# Nanobody variants against a chemoreceptor zinc-binding domain

The target is a chemoreceptor zinc-binding domain-containing protein from Bdellovibrionota.

Target sequence: MNFDDAVKAHTAWKVKLFNYLKNPDKSLDHNIVCKDNVCDLGKWIYKVENKFSTNKNYLKLKSIHADFHKEAANIVQRIDNGEKINETDITGNNSKFNTLSNEIVSLLMQMQHLLI

Starting nanobody, numbered sequentially along its chain: EVQLVESGGGLVQAGGSLRLFCAASGFTLGDYDVAWLRQAPGKRREWVAYIDTDGFTAYADSVRDRFTISRDNAKNTVSLQMNSLKPEDTAIYFCAAIRPGPGDGLFILDGYDHWGQGTQVTVSS

In silico complex, binder last:
């Protein structure tokens, strides 16, 4: 798993969700977006679970990454249901989505030395 | 050229089983992650099951424990075993292939490199 690619993939979701809000063309499916174990980072997280089971940063990364996928899927589902979503719910510094995204990047930077 | 072709669809009674096949020609399917998606009448296309090049699998909650995706690289195929079928499983089933990579393409319908034309599955009550 490449650290820089994992950071790029997860930071790109902000633009992806913003574009989806502007053009809800059904190109995203909340049923797969919610899965925290199919992206490269998610596969790594579950592959090394036994190795890092007591590492505090690993445990936080796993939890925050799962919440990130849930929130992204929630946003997709709400857009698809015609709910009113403010752009700041995606791009705002205090939004749940942006907070989770920034925490993933921060944890990845702190854990870069553990990635083989 | 490059093709994915689904087969194995048909009519089955509720509670029954079907096995779908996705066969590749013109490229090596074993180098690709593969997904099954389905589209019911009047509905959007939805993701159903996924298998990566290493054999890792994931499923939509609606089919978990009933469907099993598997791959046979020697035959250049991926299959979907569908058990305990329900009328709500009635749909056109598509297989799609995407090269493994760091991006999020598997989450986006336009991110798949190759698509089959689909096979109809009809589950009668």
């Amino acid at each position: 798993m490449n650290f820089d690619d994992a950071v790029k993939a997860h930071t790109a979701w902000k633009v992806k969700l913003f574009n989806y809000l502007k053009n809800p063309d059904k190109s995203l499916d909340h049923n797969i977006v919610c899965k925290d174990n199919v992206c490269d980072l998610g596969k790594w997280i579950y592959k090394v679970e036994n190795k890092f089971s007591t590492n505090k940063n690993y445990l936080k990364l796993k939890s925050i990454h799962a919440d990130f996928h849930k929130e992204a899927a929630n946003i997709v589902q709400r857009i698809d249901n015609g709910e009113k979503i403010n752009e700041t719910d995606i791009t705002g510094n205090n939004s749940k989505f942006n907070t989770l995204s920034n925490e993933i990047v921060s944890l990845l930077m702190q854990m870069q030395h553990l990635l083989i | 050229e490059v093709q994915l072709v689904e087969s194995g669809g048909g009519l089955v009674q509720a509670g029954g089983s079907l096995r779908l096949f996705c066969a590749a020609s013109g490229f090596t399917l074993g180098d690709y992650d593969v997904a099954w998606l389905r589209q019911a009448p009047g509905k959007r296309r939805e993701w159903v099951a996924y298998i990566d090049t290493d054999g890792f699998t994931a499923y939509a909650d609606s089919v978990r424990d009933r469907f099993t995706i598997s791959r046979d690289n020697a035959k250049n195929t991926v299959s979907l075993q569908m058990n305990s079928l329900k009328p709500e499983d009635t749909a056109i089933y598509f297989c799609a292939a995407i090269r493994p990579g760091p991006g999020d393409g598997l989450f986006i319908l336009d991110g798949y490199d190759h698509w089959g034309q689909g096979t109809q599955v009809t589950v009668s009550s």

None of these binders has been made or tested, so every structure and binding outcome is a prediction.

## CDR3 and its flanks

Is L106->N, in the binder's CDR3, an upgrade? No, it is a predicted downgrade. L106 rests against the target's I32 and V38, whereas the asparagine design cannot be placed with confidence. Its contacts are therefore unknown, but a polar amide plausibly suits this hydrophobic patch poorly. The starting design remains the incumbent, the best so far.

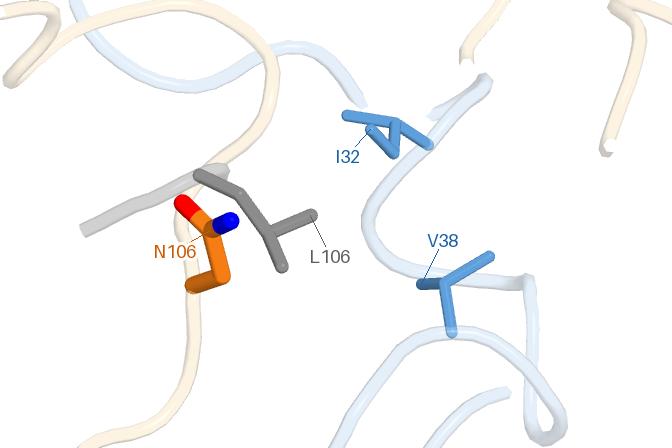
L106->N overlaid on the earlier pose, with the old side chain in gray, the new one in orange and the target's I32 and V38 in blue. Throughout, dashed lines are the polar contacts of just the one model drawn; the text goes by what most predictions agree on, which may be fewer bonds.

Does D110->N, also in CDR3, help or harm binding? It is predicted to help greatly. D110 has no stable partner on the target, while N110 hydrogen-bonds to the target's D25 and leans on S27. The binder's framework R44 also gains contact with the target's D29. Trading a negative charge for a hydrogen-bond donor probably suits this aspartate-bearing loop. This design becomes the incumbent.

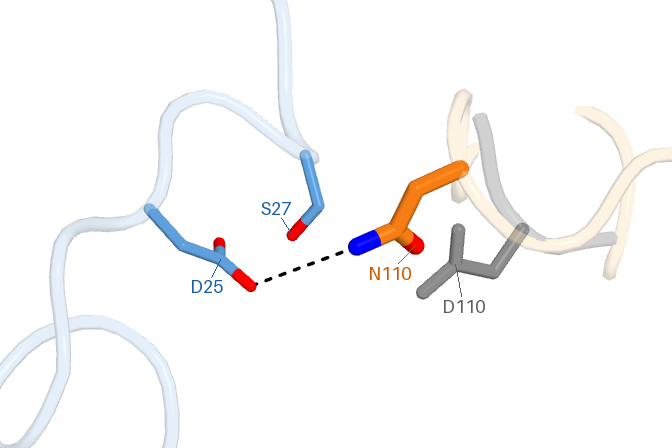
D110->N beside the target's D25 and S27.

Suppose P102->S is introduced into CDR3. What happens to binding? It is expected to weaken. Proline touches D5 on a target helix, and serine finds no lasting contact. A new salt bridge between the binder's D33 and the target's K43 does not make up the difference, so P102 stays.

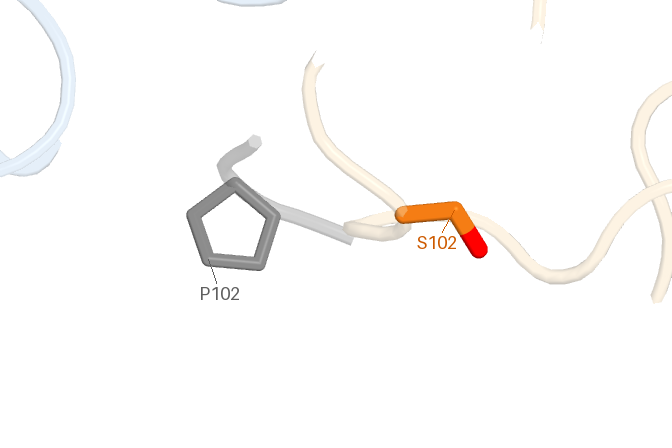
P102->S, with the old binder overlaid on the new pose.

Is P100->G, earlier in CDR3, an upgrade? No, it is a large predicted downgrade. Neither residue holds on to the target, but the binder's P102 loses the target's D5, and other contacts slip. Replacing rigid proline with flexible glycine may loosen the loop. The incumbent stands.

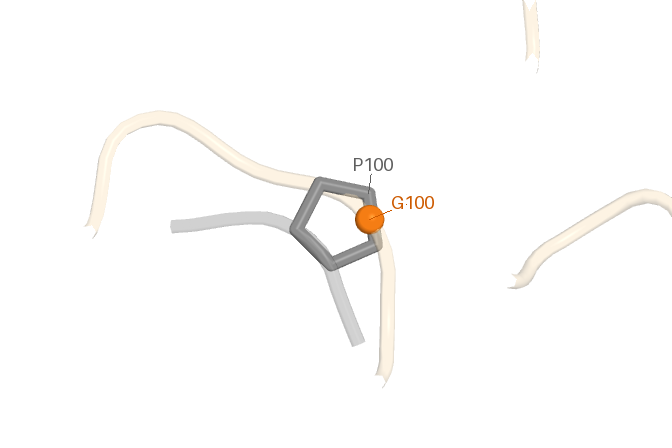
P100->G in the binder's CDR3.

Does G111->A in CDR3 help or harm? Neither, really, in the prediction. Neither glycine nor alanine engages the target steadily, and there seems to be room for a methyl group. The binder's N110 loses contact with the target's S27 at no evident net cost. G111 is kept.

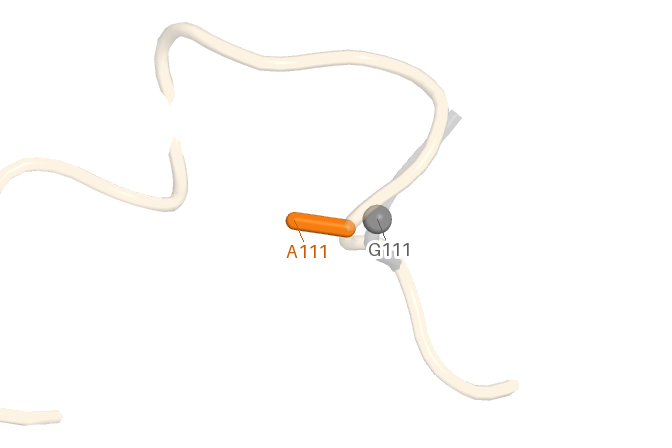
G111->A in the binder's CDR3.

## The middle of CDR3 and the CDR2 face

What happens to binding if L106->G is introduced? It is predicted to weaken sharply. Glycine removes the side chain that covers the target's I32 and V38, and no reliable binding arrangement emerges. Together with the asparagine result, this suggests that the position needs hydrophobic bulk. L106 stays.

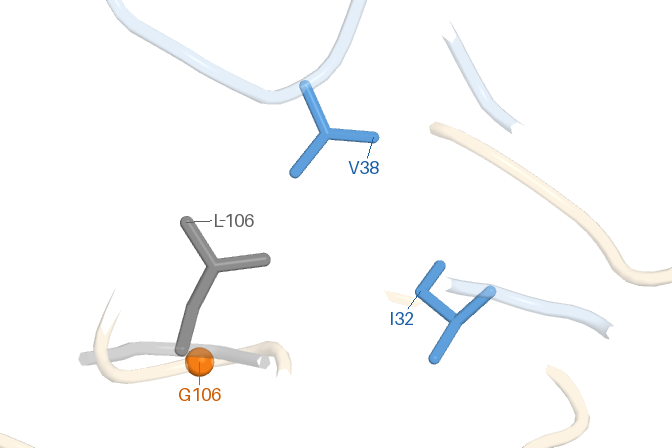
L106->G with the target's I32 and V38.

Is F107->M, at the next CDR3 position, an upgrade? No, it is a steep computed downgrade. Phenylalanine nestles among the target's W13, I32, V33, V38 and C39. Methionine keeps W13, I32 and V38 and reaches H69, but loses V33 and C39. A slim, flexible chain probably fills this pocket less well than a broad ring, even though both are hydrophobic. F107 is retained.

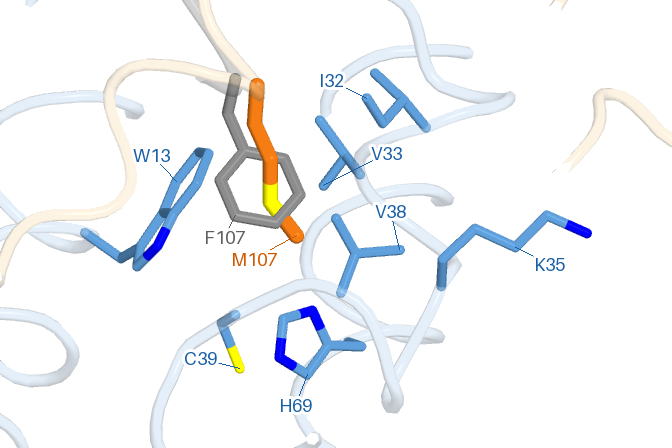
F107->M among the target's W13, I32, V33, V38, C39 and H69.

Plainly put, does F56->W in CDR2 help or harm? It harms predicted binding badly. In the incumbent, the binder's F56 lies against the target's K43. With tryptophan the nanobody docks differently, and the new ring meets the target's K56, L59, K60 and S63, hydrogen-bonding to S63. The larger ring may not fit the original arrangement, and fresh contacts elsewhere are no guarantee of improvement. The mutation is dropped.

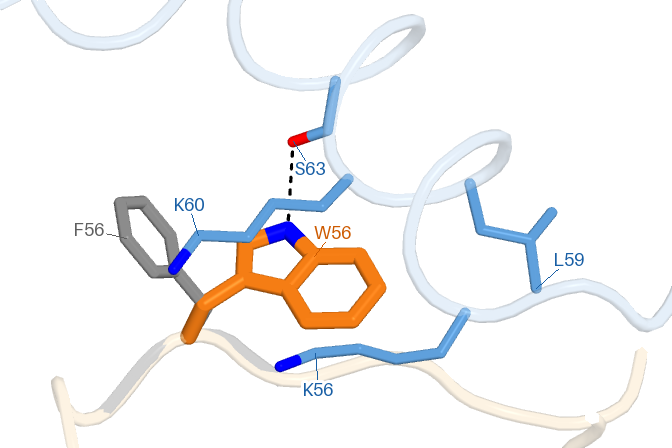
F56->W near the target's K56, L59, K60 and S63, with the old binder overlaid on the new pose.

Suppose CDR3 takes D104->P. How does binding respond? It is expected to weaken. Aspartate only grazes the target's A9, H10, W13, K16, C39 and D40, while proline sits against A12, W13 and K16. Meanwhile the binder's framework loosens: R44 loses the target's D29, and W47 loses both its backbone hydrogen bond to D29 and its contact with N31. Proline may reshape the loop enough to shift the whole binder. D104 stays.

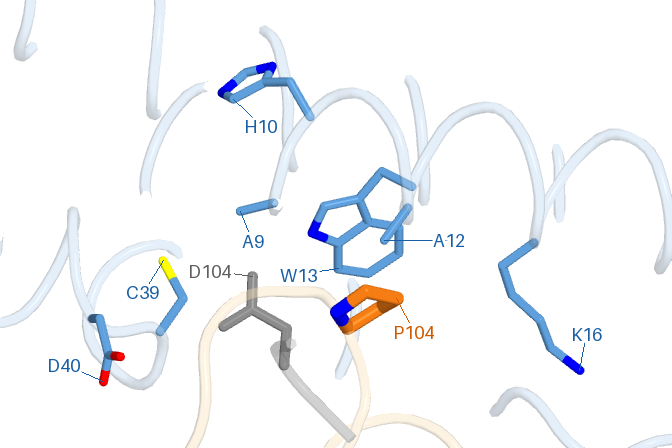
D104->P with the target's A9, H10, A12, W13, K16, C39 and D40.

Is G103->E, in the same stretch of CDR3, an upgrade? No, it is a large predicted downgrade. Like glycine, glutamate merely brushes the target's K16, and it forms no salt bridge. The binder's R44 and N110 lose the target's D29 and S27 respectively, but the contacts do not readily explain so large a drop. The incumbent is unchanged.

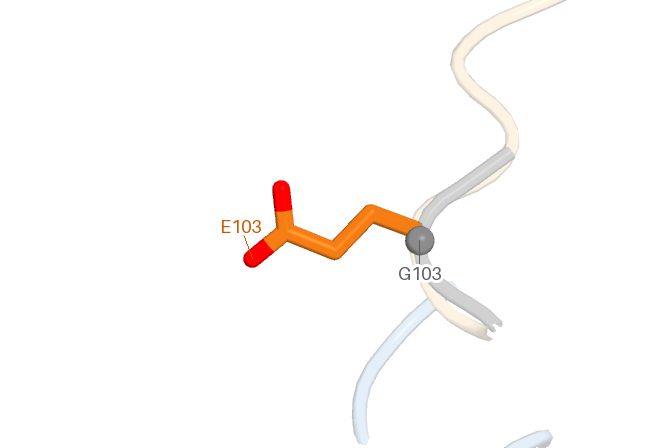
G103->E in the binder's CDR3.

## CDR2 and the CDR3 turn

Does Y59->Q in CDR2 help or harm? It helps, according to the prediction. Both residues hydrogen-bond to the target's K35 through their backbone, a bond that needs no aromatic ring. The binder's R44 no longer sits close to the like charge of the target's K26, which might contribute, although the same relief accompanies G111->A without a gain. The cause is unclear, but Q59 joins N110 in the new incumbent.

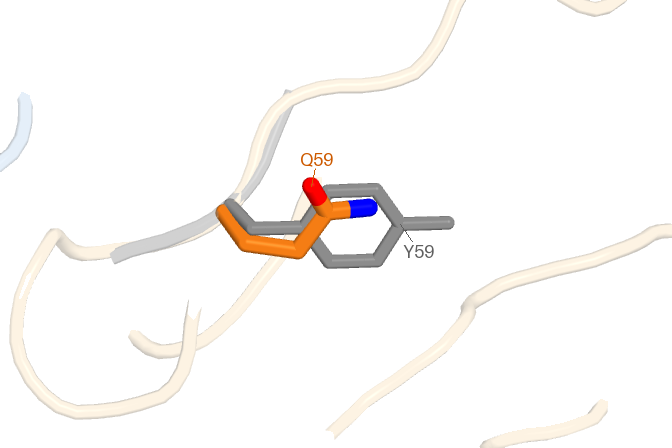
Y59->Q in the binder's CDR2.

Suppose G103->F is introduced into CDR3. What happens to binding? Little change is predicted. The ring reaches the target's K8, where glycine has no steady partner. The binder's D104 gains contact with the target's C39 and a hydrogen bond to the backbone of D40, but also approaches D40's negative charge, so the effects may cancel. Since phenylalanine is tolerated, size alone is unlikely to explain the glutamate result. G103 remains.

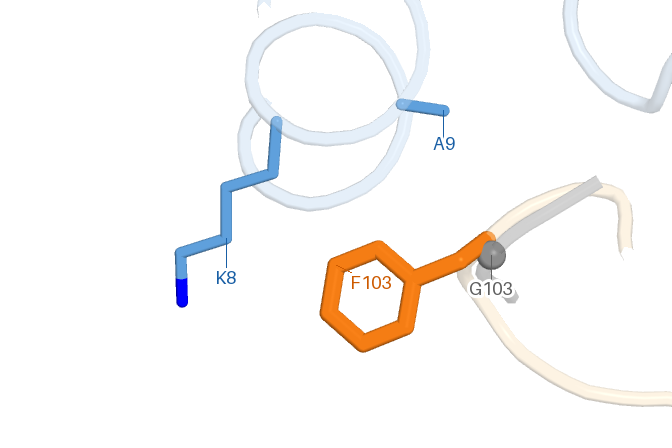
G103->F beside the target's K8 and A9.

Is P102->S an upgrade now that the binder carries Q59? No, here it is a large predicted downgrade. The contact with the target's D5 disappears again, and the binder's N110 leaves the target's S27. New links from the binder's E46 and D104, a hydrogen bond to the target's N31 and a salt bridge to K16 respectively, do not compensate. The mutation is discarded.

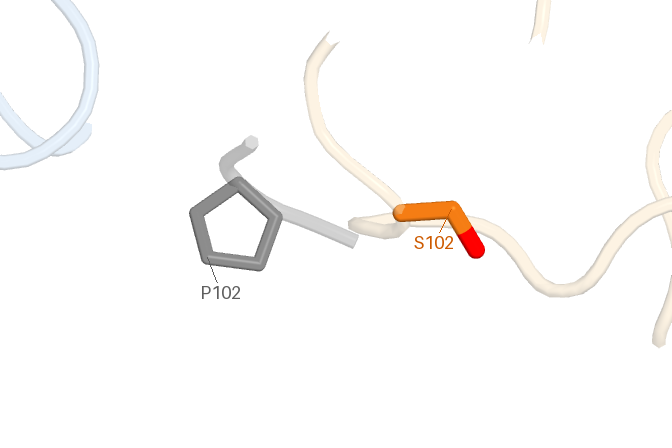
P102->S, with the previous binder superimposed on the new pose.

Does F56->L in CDR2 help or harm? It is predicted to help. Phenylalanine presses against the target's N37, V38 and K43, which leucine only skims. Other binder residues gain contacts, however: Y50 with the target's V38, D52 with K43, and D104 with C39. A smaller side chain may let the rest of the surface settle closer, which also fits the poor showing of tryptophan. L56 is carried into the incumbent.

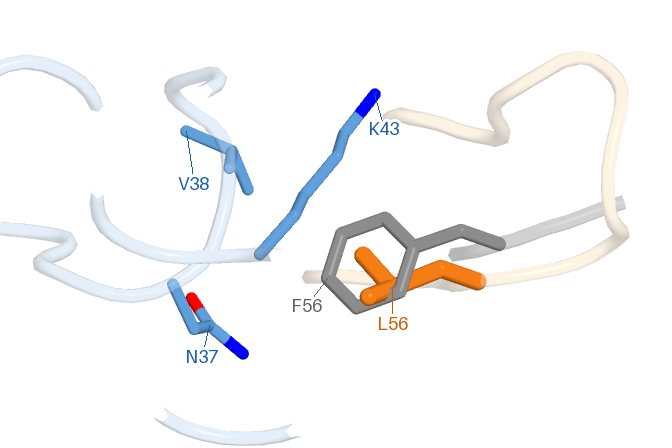
F56->L facing the target's N37, V38 and K43.

What happens to binding if CDR3 takes P102->H? It is expected to weaken greatly. Histidine does not keep proline's contact with the target's D5, and the binder's D104 loses both the target's C39 and its hydrogen bond to the D40 backbone. A new contact between the binder's A60 and the target's N31 is no substitute. Proline is kept.

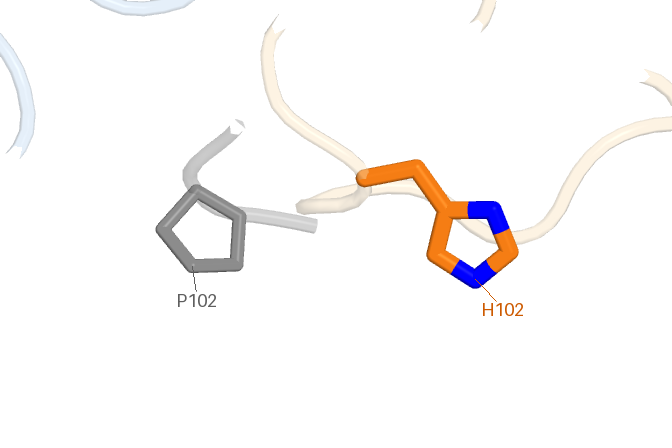
P102->H, with the old binder overlaid on the new pose.

Is P102->S an upgrade with the binder's L56 in place? No, it is again a predicted downgrade. Serine gives up the target's D5, and the binder's D104 parts from the target's C39 and D40. The binder's D33 gains a salt bridge to the target's K43, and its L56 and T57 engage the target's N37, but this is not enough. Serine and histidine both lack proline's backbone constraint, which may hold this turn against the target. The incumbent stands.

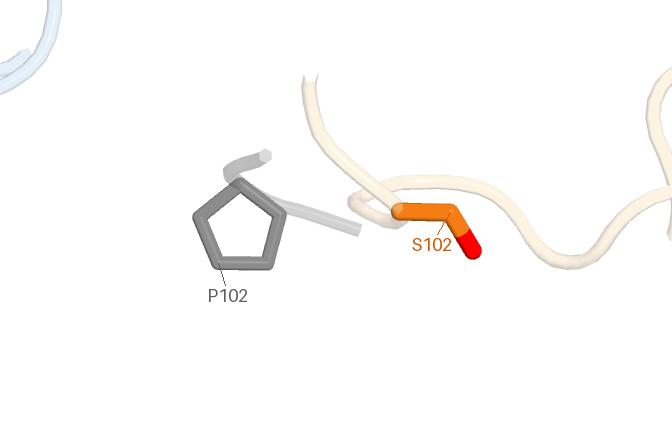
P102->S, with the earlier binder placed onto the new pose.

## The whole interface

The best design overall carries F56->L, Y59->Q and D110->N. It is predicted to bind far better than the start, and its interface is modelled with confidence.

Final sequence: EVQLVESGGGLVQAGGSLRLFCAASGFTLGDYDVAWLRQAPGKRREWVAYIDTDGLTAQADSVRDRFTISRDNAKNTVSLQMNSLKPEDTAIYFCAAIRPGPGDGLFILNGYDHWGQGTQVTVSS

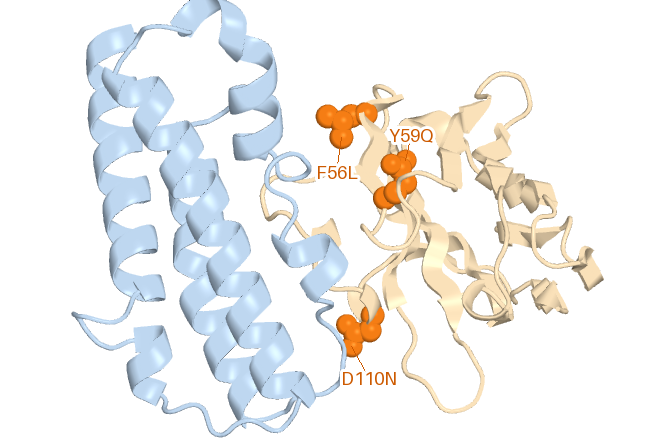
The final complex, with the target in pale blue, the binder in pale orange and the side chains that differ from the start as orange spheres.

The predictions favor a hydrophobic center in CDR3: leucine at binder position 106 over the target's I32 and V38, and phenylalanine at 107 in the pocket around the target's W13. They also favor prolines at 100 and 102, probably for loop shape. At 110, neutral asparagine is preferred to aspartate beside the target's acidic loop, although the final model shows only its S27 contact and not the D25 hydrogen bond. In CDR2, leucine beats the aromatic rings tried at 56, and glutamine beats tyrosine at 59.

Around this center, the binder's R44, D52 and D61 form salt bridges with the target's D80, K43 and K35 respectively, while its W47 and L109 make backbone hydrogen bonds to the target's D29 and S27. These positions are never varied, so their importance is inferred from contacts alone.

The predictions disfavor a polar or missing side chain at binder position 106, methionine at 107, tryptophan at 56, glutamate at 103, proline at 104, and the loss of either existing CDR3 proline.